Client: A tyrosine on one of the target's helices sits among the VL loops of my antibody Fv. The target is the ABM domain of sll1783, an uncharacterized Synechocystis protein.

Target: IVVAGNIKVKPDKKEEFIALSQTFIEPSRSEPGCISYSFYEDETEDNSFLFFEVWRNRAALDYHFQTPYFHEFVEKSPDLLAKPAEIKI

Starting Fv: VH: EVQLVQSGAEVKKPGESLKISCKGSGYKFTSSWMGWVRQMPGKGLEWMGIILVFIDYIRYSPSFQGQVTISADKSITTAYLQWSSLKASDTAMYYCARNGYGGSSEELHWGQGTLVTVSS VL: DIVMTQTPLSSPVTLGQPASISCRSSQSVVDYKGNTYLYWLQQRPGQPPRLLIYEGSKRYSGVPDRFSGSGAGTDFTLKISRVEAEDVGVYYCMQTLQIPITFGGGTKVEIK

Consultant: The structures and binding effects here are all computed by a model, not measured. Numbering is sequential along each chain. Binder residues carry VH or VL, and unprefixed residues are the target's. Each step mutates the template, the best design so far.

Client: VL Y32 rests against E31, P32 and that tyrosine, Y63. How's binding affected by VL Y32H?

Consultant: It isn't, really, in the prediction. Histidine keeps P32 and Y63 but lets go of E31, suggesting that contact is dispensable.

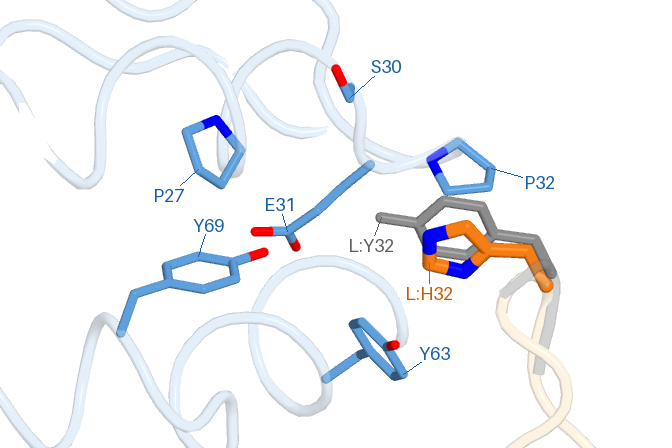
VL Y32H near E31, P32 and Y63, with the old side chain gray, the new one orange and target residues blue. Dashes in these pictures mark polar contacts in a single prediction; the text goes by what most predictions agree on, which may be fewer bonds.

Client: VL D31 touches Y63 and hydrogen-bonds to it. Would VL D31L help or hurt the interaction?

Consultant: Neither, really, as modelled. Leucine only grazes Y63, but VL Y32 now hydrogen-bonds to that residue, which may compensate.

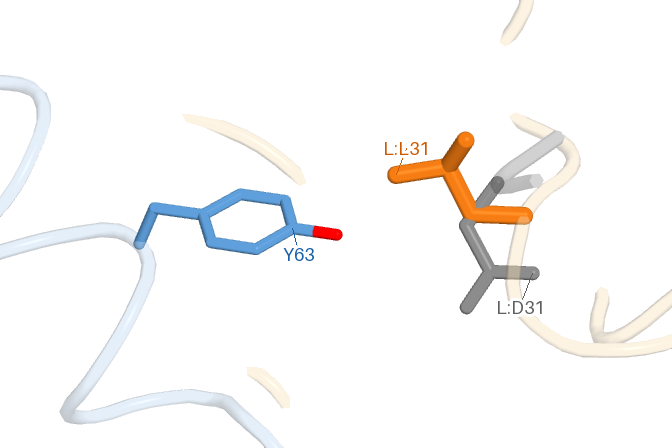
VL D31L beside Y63, with the old binder overlaid on the new pose.

Client: VL I101, in CDR-L3, has no steady target contact. So if I introduce VL I101Y, does binding go down?

Consultant: No, it's predicted to go up, and this becomes the template. Tyrosine lies against Q66 and hydrogen-bonds to it, probably because it offers the reach and hydroxyl that isoleucine lacks. VH W33 also meets Q66, and the VH G100 backbone bonds to H71, though some earlier Q66 contacts go.

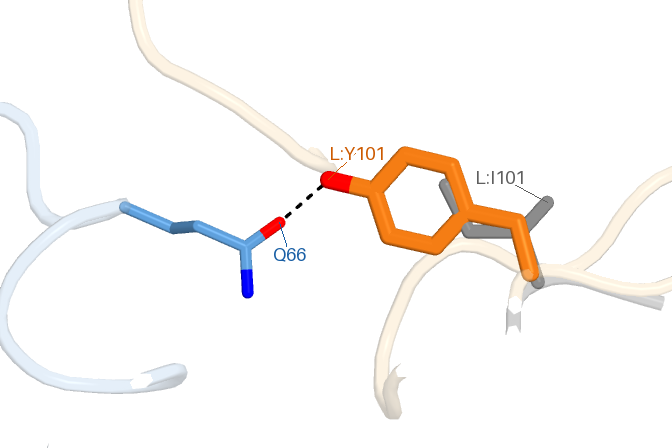
VL I101Y beside Q66.

Client: Back to VL Y32, still against E31, P32 and Y63. Can I order VL Y32M without worrying about losing binding?

Consultant: No, predicted binding drops slightly. Methionine retains P32 and Y63, but VL L97 comes off Y63 and VL Y101 loses its packing against Q66. Since histidine is tolerated, a flat ring may suit this spot better.

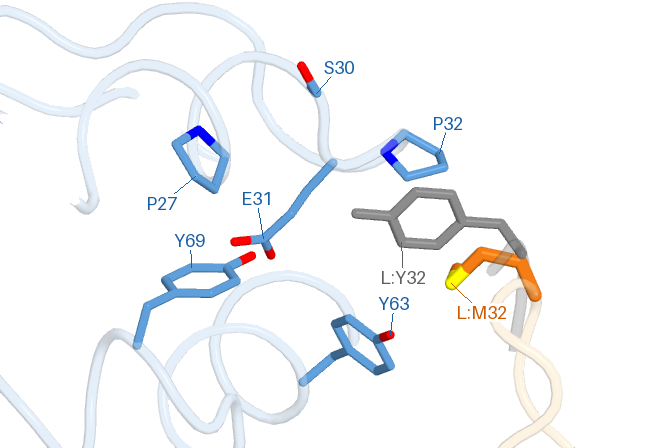
VL Y32M near E31, P32 and Y63.

Client: VH G103, in CDR-H3, just brushes Q66. How's binding affected by VH G103D?

Consultant: Negatively in the model, though only slightly. Aspartate finds no lasting partner. Despite new bonds elsewhere, VH F54 loses P78 and VH I55 loses I87, so replacing the flexible glycine may shift the fit.

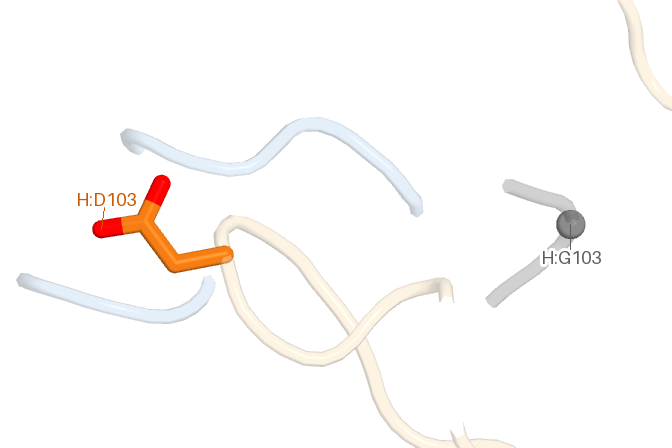
VH G103D, with the old binder overlaid on the new pose and no target residue close enough to draw.

Client: VH S105 makes no stable contact with the target. Would VH S105K help or hurt?

Consultant: Neither, by the prediction. Lysine doesn't engage the target either, which probably explains why its charge matters little.

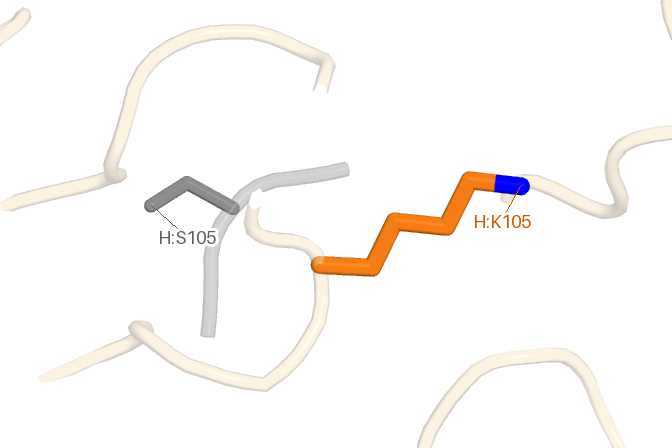
VH S105K, with no target residue near enough to show.

Client: VH G102 only skims Q66. If I introduce VH G102Y, does binding go down?

Consultant: No, it's expected to hold steady. The new residue bonds to Q66 backbone to backbone, while VH K28 and VH S31 lose contacts with E75. The changes may cancel out.

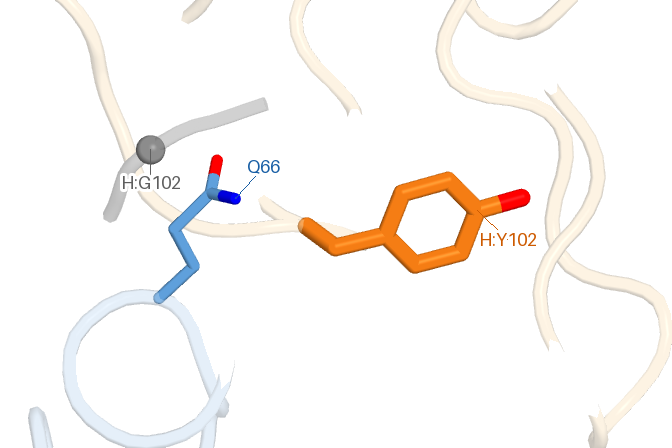
VH G102Y near Q66, with the old binder overlaid on the new pose.

Client: VH W33, in CDR-H1, lies against F65 and Q66. Can I order VH W33L without losing binding?

Consultant: Yes, modelled binding holds steady. Leucine hardly reaches Q66, so the large ring seems unnecessary, although a new salt bridge from VH K28 to D79 may mask a cost.

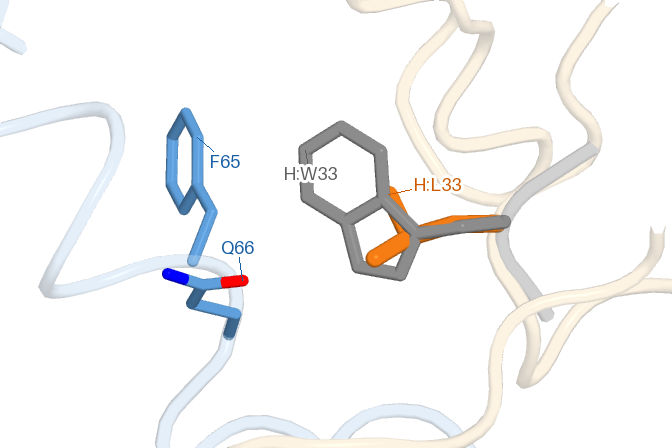
VH W33L beside F65 and Q66.

Client: VL I99, in CDR-L3, leans on D62. How's binding affected by VL I99M?

Consultant: Positively, with a slight predicted gain, so the mutation joins VL I101Y in the template. Methionine also rests on D62. Its flexible chain may fit more comfortably, but the contacts don't explain the gain.

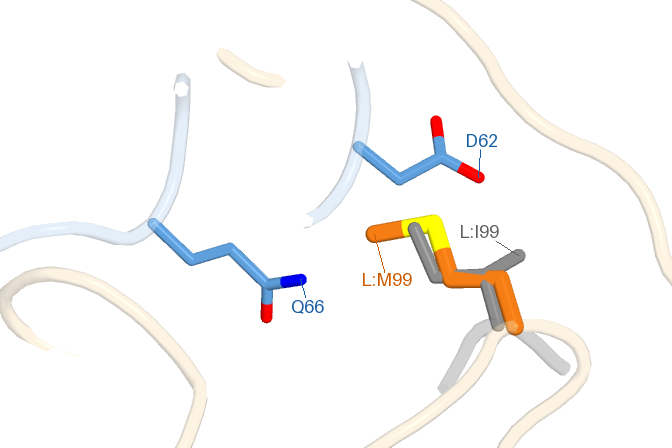
VL I99M beside D62 and Q66.

Client: VH Y101, in CDR-H3, contacts P68 and H71. Would VH Y101L help or hurt?

Consultant: Neither, really, as computed. Leucine keeps H71 and trades P68 for V74, apparently an even exchange of nonpolar surface.

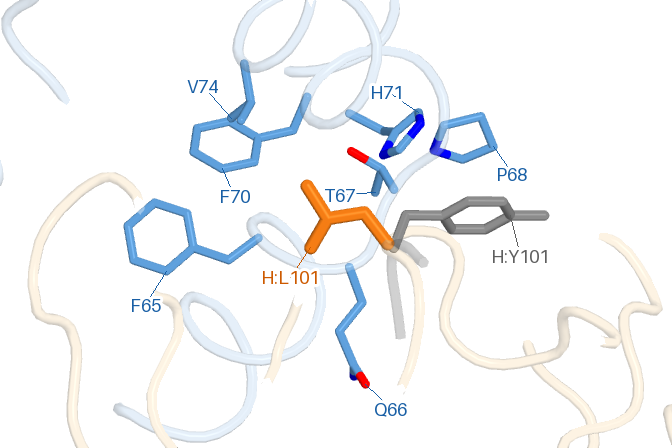
VH Y101L among P68, H71 and V74.

Client: VH I55, in CDR-H2, sits against F65 and I87. So if I introduce VH I55F, does binding go down?

Consultant: No, predicted binding rises slightly, and this step updates the template. Phenylalanine keeps both partners and adds F70, while neighbouring VH F54 gains A85 and I87. The larger ring probably fills this hydrophobic patch better.

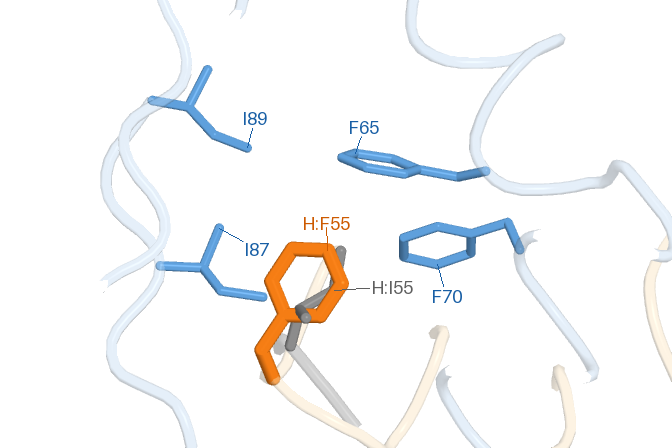
VH I55F among F65, F70, I87 and I89.

Client: VL D31 still touches Y63 and hydrogen-bonds to it. Can I order VL D31L on this template without worrying?

Consultant: No, here binding is predicted to drop. Leucine touches Y63 but cannot replace the hydrogen bond. VL Y32 loses its packing against P32 and Y63, and VL L97 also leaves Y63. No substitute bond appears this time, which may be why the same mutation now has a cost.

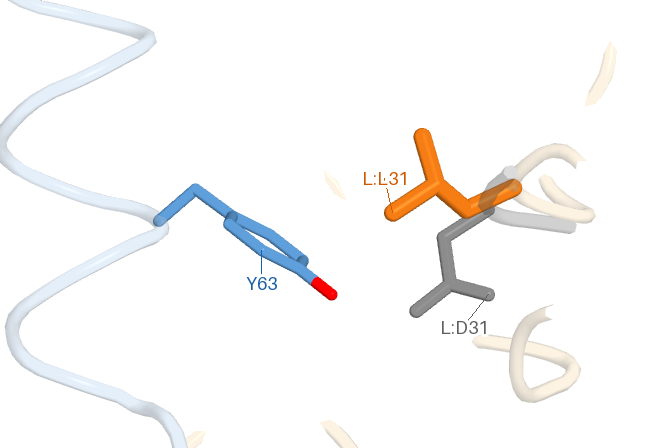
VL D31L beside Y63.

Client: VH Y101 still meets P68 and H71. How's binding affected by VH Y101F?

Consultant: Hardly at all, in the model. Phenylalanine keeps both contacts. Together with the leucine result, that suggests the hydroxyl contributes little.

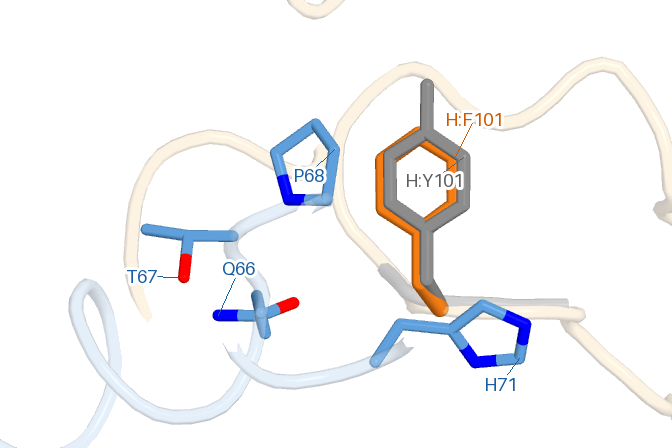
VH Y101F beside P68 and H71.

Client: VH G102 remains at the edge of Q66. Would VH G102L help or hurt?

Consultant: Neither is predicted. Leucine nestles against Y63, Q66 and T67 and makes a backbone bond to Q66, but VH F54 loses A85 and I87. As with tyrosine here, local gains seem offset elsewhere.

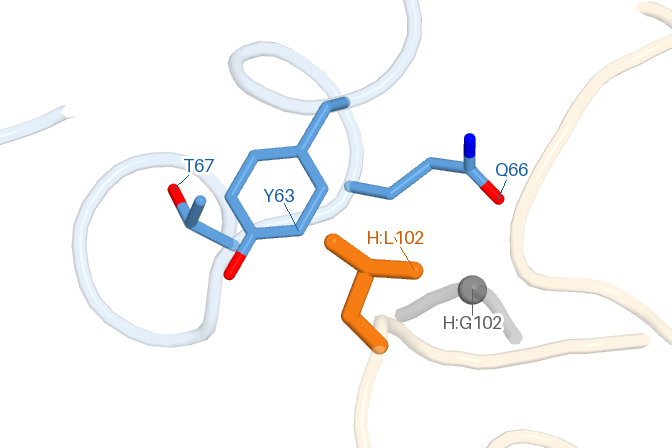
VH G102L near Y63, Q66 and T67, with the old binder overlaid on the new pose.

Client: Which design comes out best overall?

Consultant: The one carrying VL I101Y, VL I99M and VH I55F, whose predicted binding is far better than the starting design's.

Final Fv: VH: EVQLVQSGAEVKKPGESLKISCKGSGYKFTSSWMGWVRQMPGKGLEWMGIILVFFDYIRYSPSFQGQVTISADKSITTAYLQWSSLKASDTAMYYCARNGYGGSSEELHWGQGTLVTVSS VL: DIVMTQTPLSSPVTLGQPASISCRSSQSVVDYKGNTYLYWLQQRPGQPPRLLIYEGSKRYSGVPDRFSGSGAGTDFTLKISRVEAEDVGVYYCMQTLQMPYTFGGGTKVEIK

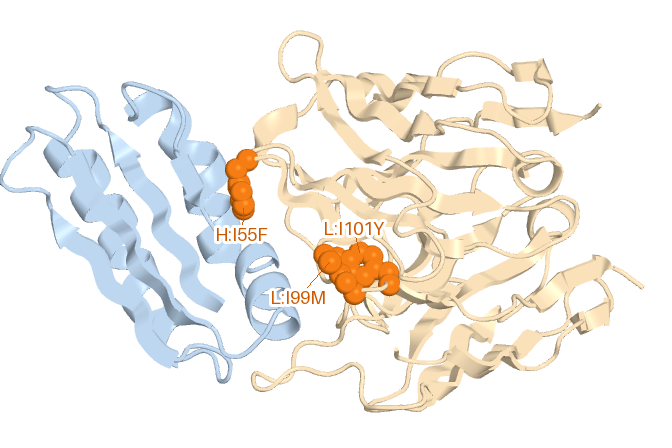
The whole final complex, with the target pale blue, the binder pale orange and side chains that differ from the start as orange spheres.

Client: So what does this target want from a binder?

Consultant: The predictions favor a side chain at VL 101 that can reach and hydrogen-bond to Q66, with tyrosine giving the clearest gain. They lean modestly toward methionine at VL 99, against D62 and Q66, and phenylalanine at VH 55, over F65, F70 and I87. VH F54 extends that hydrophobic cover, VH Y57 and VH R59 bond to D62, and VH K28 and VH S31 hold the helix around E75, though these positions remain untested.

Around Y63, the predictions favor keeping a ring at VL 32 and a hydrogen-bonding partner such as VL D31. They argue against methionine at VL 32, aspartate at VH 103 and, on the improved template, leucine at VL 31. VH 33, VH 101, VH 102 and VH 105 tolerate the mutations tried without benefit, so extra contacts are worth pursuing only where the rest of the modelled interface stays seated.